Biochemist: The target is a catalase immune-responsive domain-containing protein from leotiomyceta, possibly just one domain of it: MSPQARENTCHNTAKYLNFVQFPEIQTDYLAQIYNISPDYAQGVFDRLREQKFTMEEIKAKAEDAHTWYREKKFLSSDDSN

The starting binder is a nanobody: QVQLQESGGGLVQAGGSLRLSCVASGRTISTDIMVWFRQAPGKERKFVAAITLEYTKYAESVKGRFTISRDNAKNTVHLQMNSLKPEDTAVYYCHSRSLRDFRHYWGKGTQVTVSS

Where do they meet?

Structural biologist: Mostly on the target's helices. Numbering runs sequentially along each chain, not by an antibody scheme. The binder's CDR1 loop lies against target Y29, Q32 and I33, CDR2 reaches target M1, T9, I36, S37 and Y40, and CDR3 covers a largely hydrophobic patch including target Y16, L17, V20, I25 and Y29. Every structure and binding verdict here comes from computation, not experiment.

Biochemist: Each variant is compared with the best so far, the parent sequence. What does A50Y+Y55L do in the binder's CDR2?

Structural biologist: It is far inferior by the score. In the parent sequence, A50 rests on target I36, and Y55 on target M1, S37 and Y40. The variant cannot be placed reliably. Crowding at 50 or losing the ring at 55 could be responsible.

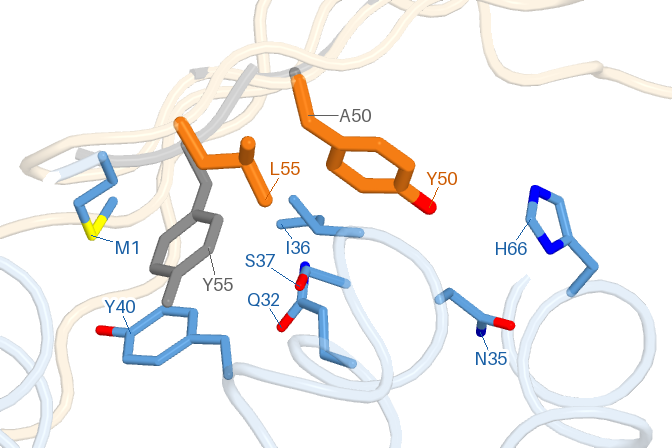
A50Y+Y55L laid onto the parent pose, with old side chains gray, new ones orange and target residues, including M1, I36, S37 and Y40, blue. The close-ups each come from a single predicted structure, whose polar contacts are dashed; only those that persist from model to model count as bonds in the text.

Biochemist: And Y55R alone?

Structural biologist: The predicted effect is strongly negative, and no dependable binding mode emerges. A flexible, charged arginine is probably a poor replacement for a flat ring against target M1 and Y40.

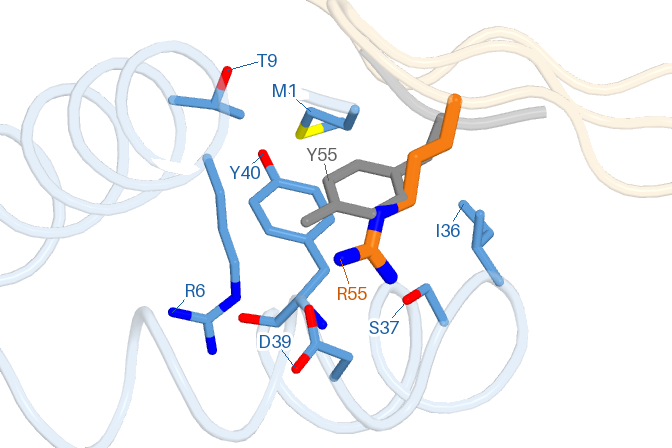
Y55R overlaid on the parent pose, near target M1, S37, D39 and Y40.

Biochemist: What about V35N+L99F, in CDR1 and CDR3?

Structural biologist: That variant is inferior by the score. V35 grazes target Q32, whereas N35 has no consistent partner. F99 keeps leucine's contacts with target T13, Y16 and Y29, but the binder shifts, and its I33 loses contact with the target's I33. Either substitution might disturb the fit.

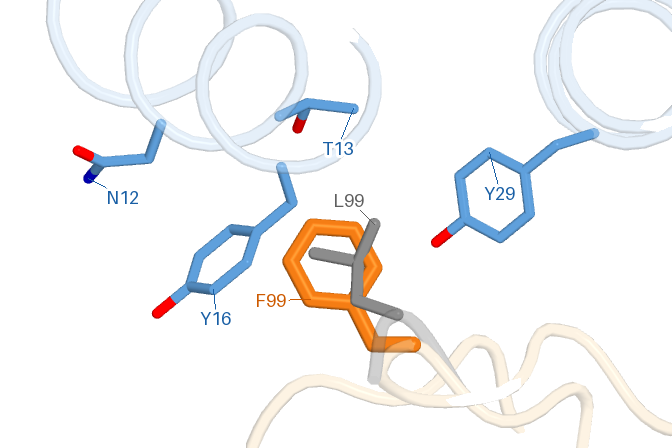
L99F beside target N12, T13, Y16 and Y29.

Biochemist: How does H104W fare in CDR3?

Structural biologist: Its predicted effect is negative. Histidine touches target S76, while the tryptophan variant's placement is uncertain. The larger ring may be hard to accommodate.

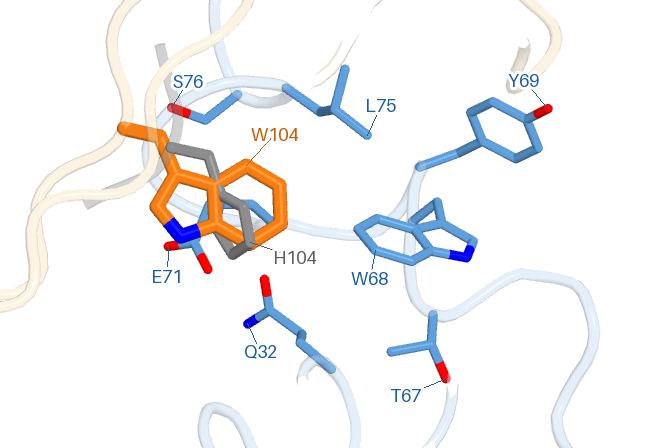
H104W with target W68, Y69, L75 and S76.

Biochemist: And S98Y, in the same loop?

Structural biologist: It is about level with the parent sequence. Serine only brushes target Y29, and tyrosine finds no lasting contact, so the added ring seems to go unused.

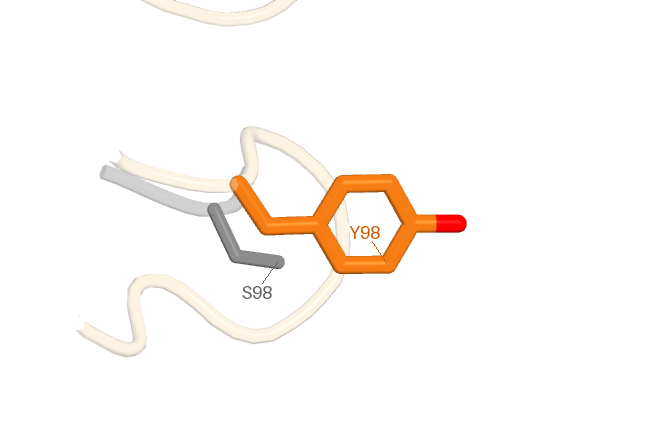
S98Y, with no target residue close enough to be drawn.

Biochemist: What happens with I33W in the binder's CDR1?

Structural biologist: By the score, it is far inferior. The binder's isoleucine nestles against target Y29, Q32 and I33, and with tryptophan the complex has no convincing arrangement. I infer that the indole is too bulky for this space.

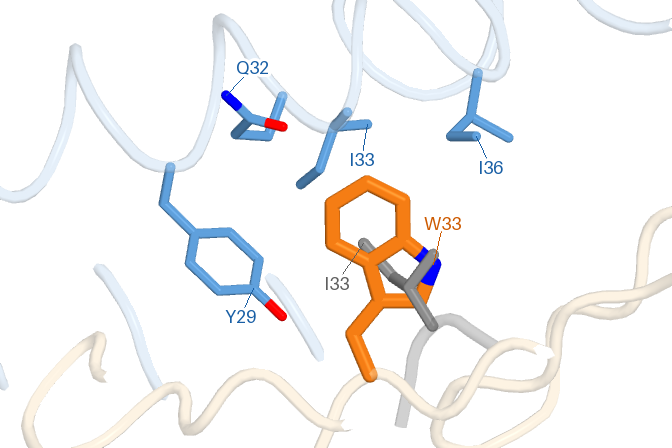
Binder I33W among target Y29, Q32, I33 and I36.

Biochemist: R97D reverses a charge in CDR3. What follows?

Structural biologist: A large negative predicted effect. R97 lies along target Y29 and Q32 and hydrogen-bonds to Q32. Aspartate lacks both that reach and the donor groups, which may be why the variant has no reliable placement.

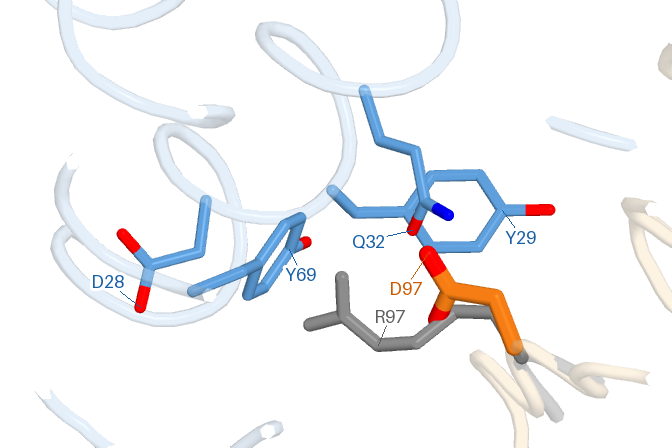
R97D laid onto the parent pose, with target D28, Y29 and Q32.

Biochemist: Back at binder position 104, what about H104Y?

Structural biologist: It is inferior by the score. Tyrosine trades target S76 for K73 and F74. Binder I33 gains target I36, but binder R97 loses its packing against target Y29. As with tryptophan, a larger ring here may unsettle the surrounding interface.

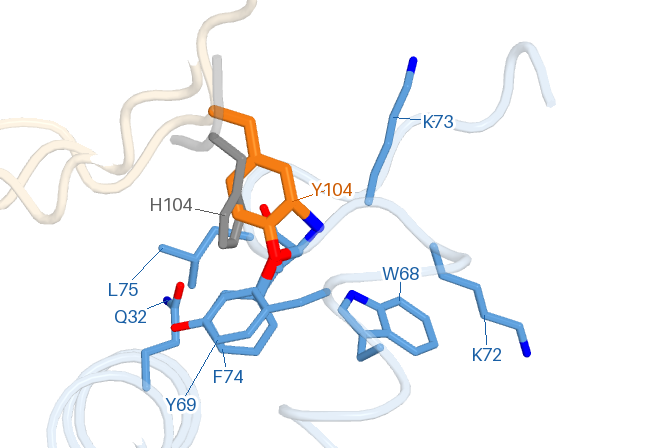
H104Y near target Y69, K73, F74 and L75.

Biochemist: And T52Y+Y105S, in CDR2 and CDR3?

Structural biologist: The pair is far inferior by the score, and its docking is unresolved. T52 sits against target Y40, while Y105 has no regular target partner. Tyrosine might overfill position 52, although Y105 could also support the binder's own loop.

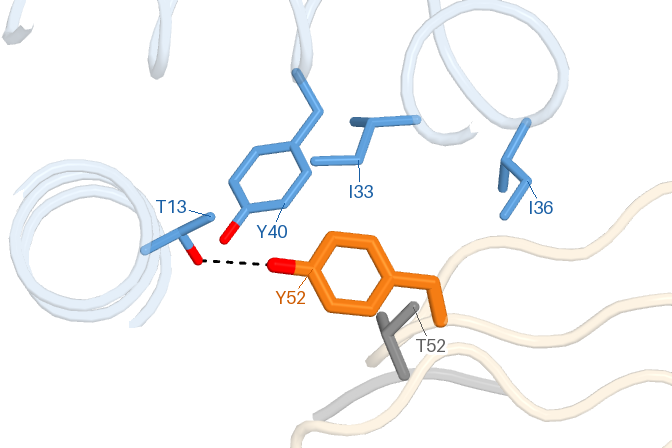
T52Y beside target T13, I33, I36 and Y40.

Biochemist: What does E54F do in CDR2?

Structural biologist: The predicted effect is sharply negative. Glutamate contacts target M1 and T9, and phenylalanine leaves no trustworthy pose. A rigid hydrophobic ring may suit this spot less than a flexible polar chain.

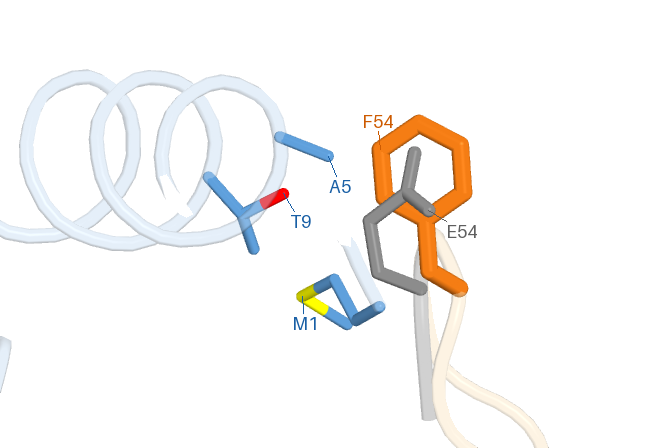
E54F superimposed on the parent pose, near target M1, A5 and T9.

Biochemist: How about I33T+Y105W in the binder?

Structural biologist: That is far inferior by the score, with no well-defined complex. Threonine offers less hydrophobic surface to target Y29 and I33, a plausible cost. Y105 has no stable target contact to lose, but an effect of tryptophan there cannot be excluded.

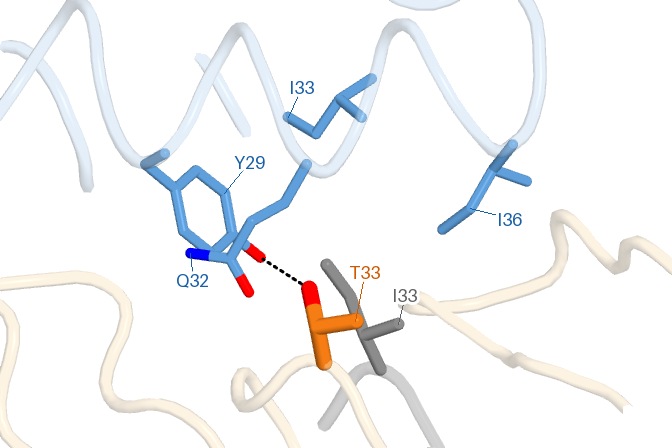
Binder I33T with target Y29, Q32, I33 and I36.

Biochemist: And E54Q+R100S, in CDR2 and CDR3?

Structural biologist: This variant is superior by the score and becomes the parent sequence. Q54 keeps target M1 but loses T9, and S100 skims target Y16 just as arginine does. Those contacts do not explain the gain. Removing either charge might lower the cost of shedding water, but neither substitution is isolated.

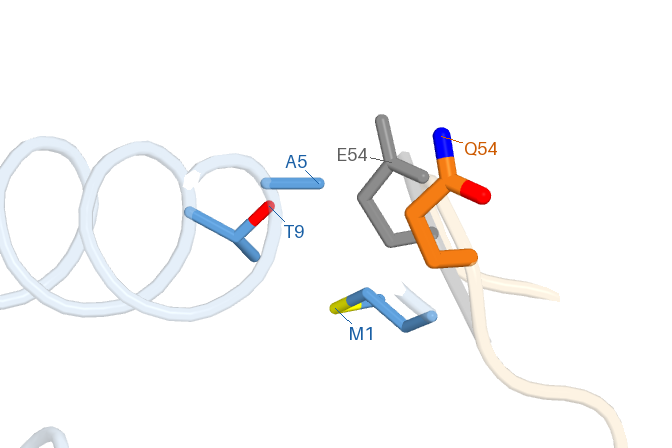
E54Q beside target M1, A5 and T9.

Biochemist: On that background, what comes of D101T+F102L in CDR3?

Structural biologist: The predicted effect is roughly neutral, so neither is kept. Position 101 makes no persistent target contact either way. L102 retains target V20, I25 and Y29 but loses L17, while binder S100 settles against target Y16. A smaller hydrophobic side chain appears tolerable in this combination.

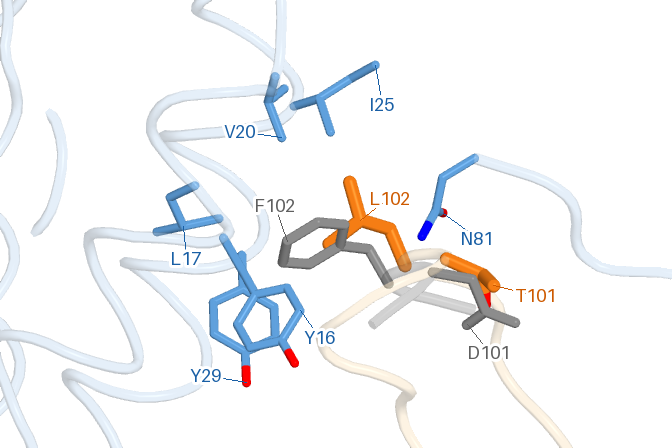
D101T+F102L with target Y16, L17, V20, I25 and Y29.

Biochemist: What about R97E?

Structural biologist: It is far inferior by the score. Arginine's packing and its hydrogen bond to target Q32 give way to an uncertain complex. Since both acidic replacements fare badly, I suspect charge matters, perhaps through repulsion from nearby target D28.

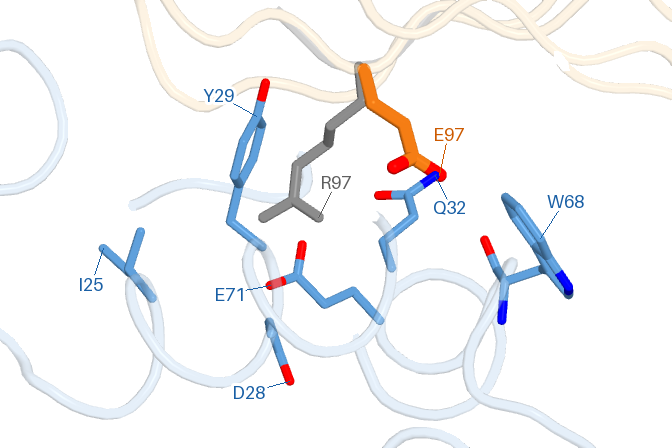
R97E overlaid on the parent pose, with target D28, Y29, Q32 and E71.

Biochemist: And K57S in CDR2?

Structural biologist: Here the predicted effect is strongly negative. Lysine leans on target I36, and the serine variant cannot be positioned with confidence. Lysine's long hydrocarbon stem probably supplies packing that serine cannot.

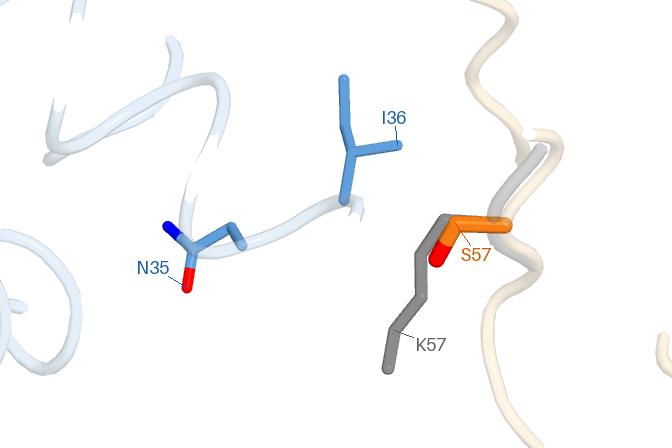
K57S laid onto the parent pose, beside target N35 and I36.

Biochemist: How does T52V compare?

Structural biologist: Its predicted effect is positive, and it is carried forward. Threonine in the current parent sequence touches target I36 and Y40, and so does valine. Exchanging a hydroxyl for a methyl preserves the branched shape and presumably suits these hydrophobic neighbors better.

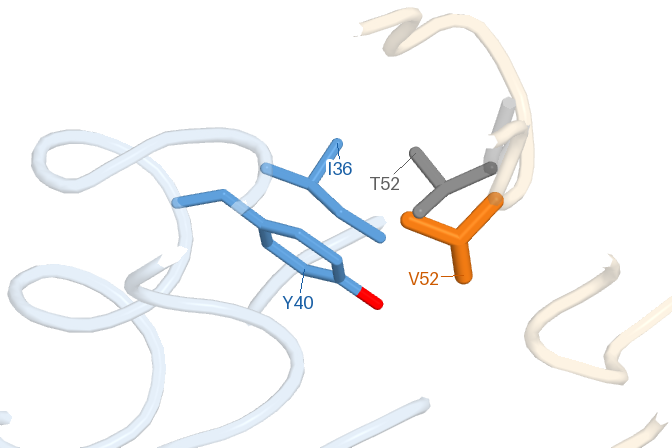
T52V against target I36 and Y40.

Biochemist: What about L53Y next door?

Structural biologist: It is superior by the score and joins the parent sequence. Both side chains contact target T9, and binder S100 now packs against target Y16. Tyrosine may suit the partly polar surface around T9, or help seat the loops, but the contacts do not settle which.

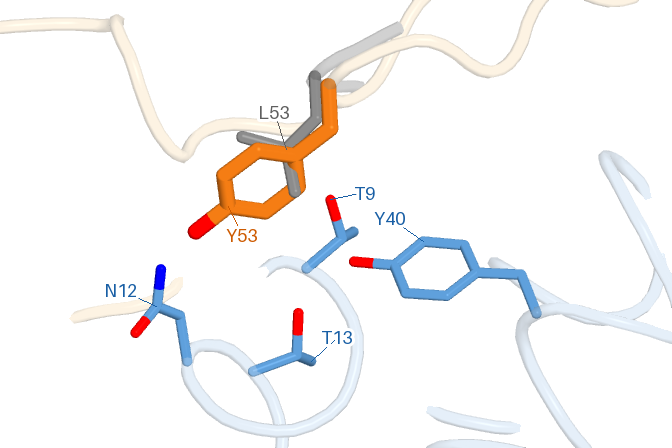
L53Y near target T9, N12, T13 and Y40.

Biochemist: And I33F in the binder?

Structural biologist: The predicted effect is negative. Phenylalanine keeps target Y29, Q32 and I33 and adds I36, but the binder moves. Its K57 gains a hydrogen bond to the target's N35 backbone, and its W106 reaches target F74. Meanwhile binder A50 and V52 lose target I36, and binder S100 loses target Y16. The ring seems to make room for itself at the expense of existing packing.

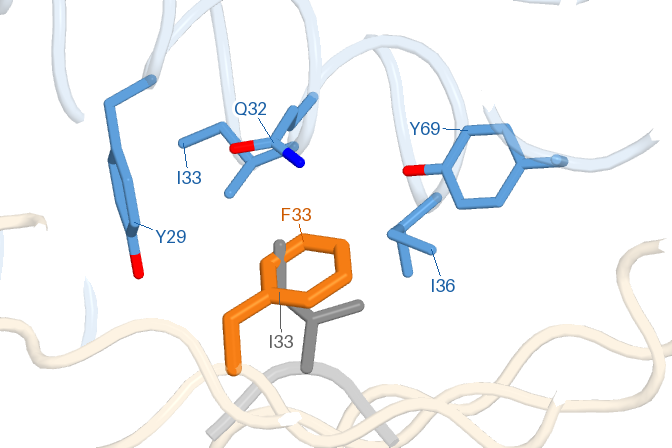
Binder I33F among target Y29, Q32, I33 and I36.

Biochemist: What does S100Y+H104Q do in CDR3?

Structural biologist: The score is essentially unchanged, and the parent sequence stays. Y100 contacts target Y16 as serine does. Position 104 moves from target R70, its partner in the current parent sequence, to L75, and binder R97 loses its packing on target Q32. These effects may be small or may cancel.

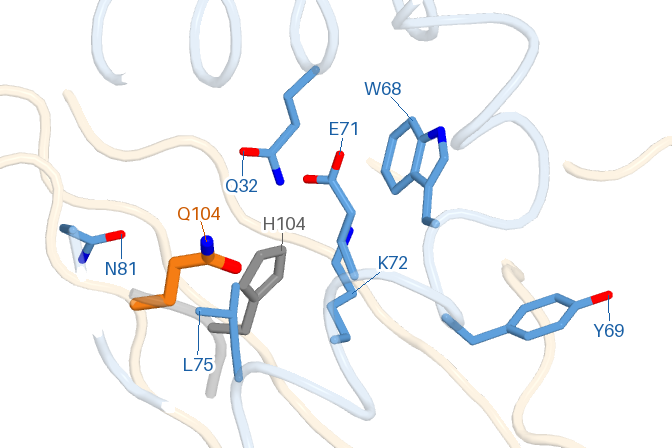
H104Q with target Q32, W68, Y69 and L75.

Biochemist: Which design is best overall?

Structural biologist: The one carrying T52V+L53Y+E54Q+R100S, which is far superior to the start by the score and has a confidently predicted interface: QVQLQESGGGLVQAGGSLRLSCVASGRTISTDIMVWFRQAPGKERKFVAAIVYQYTKYAESVKGRFTISRDNAKNTVHLQMNSLKPEDTAVYYCHSRSLSDFRHYWGKGTQVTVSS

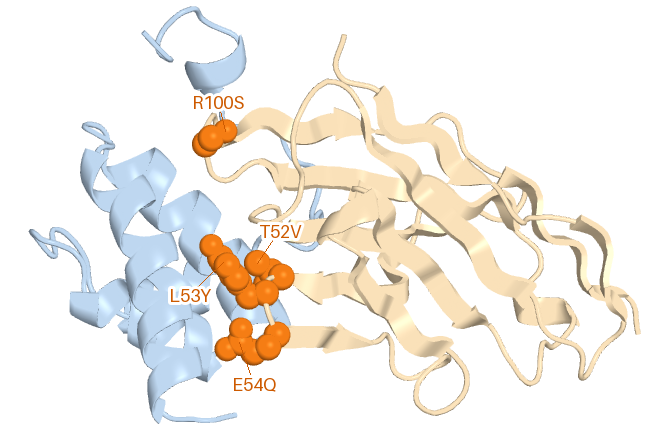
The whole final complex, with the target pale blue, the binder pale orange and the side chains of T52V+L53Y+E54Q+R100S as orange spheres.

Biochemist: So what does this target want from a binder?

Structural biologist: The predictions favor closely sized hydrophobic side chains against its helices: binder I33 on target Y29 and I33, binder A50 and V52 on target I36, and binder L99 and F102 across the patch from target Y16 to Y29. In the final model, framework F37, F47 and W106 also cover target W68 and Y69, though no variant probes them.

They favor arginine at binder 97, which in that model hydrogen-bonds to target Q32 and forms a salt bridge with D28. In CDR2, they favor tyrosines at 53 and 55, facing target T9 and Y40 respectively, and lysine's long chain at 57. Neutral Q54 and S100 are favored as a pair, with Q54 hydrogen-bonding to target T9 in the final model.

They disfavor acids at binder 97, aromatic rings at 33, phenylalanine at 54, arginine at 55, serine at 57, and tyrosine or tryptophan at 104. Matching a side chain's size and polarity to its neighbors appears to matter more than adding bulk.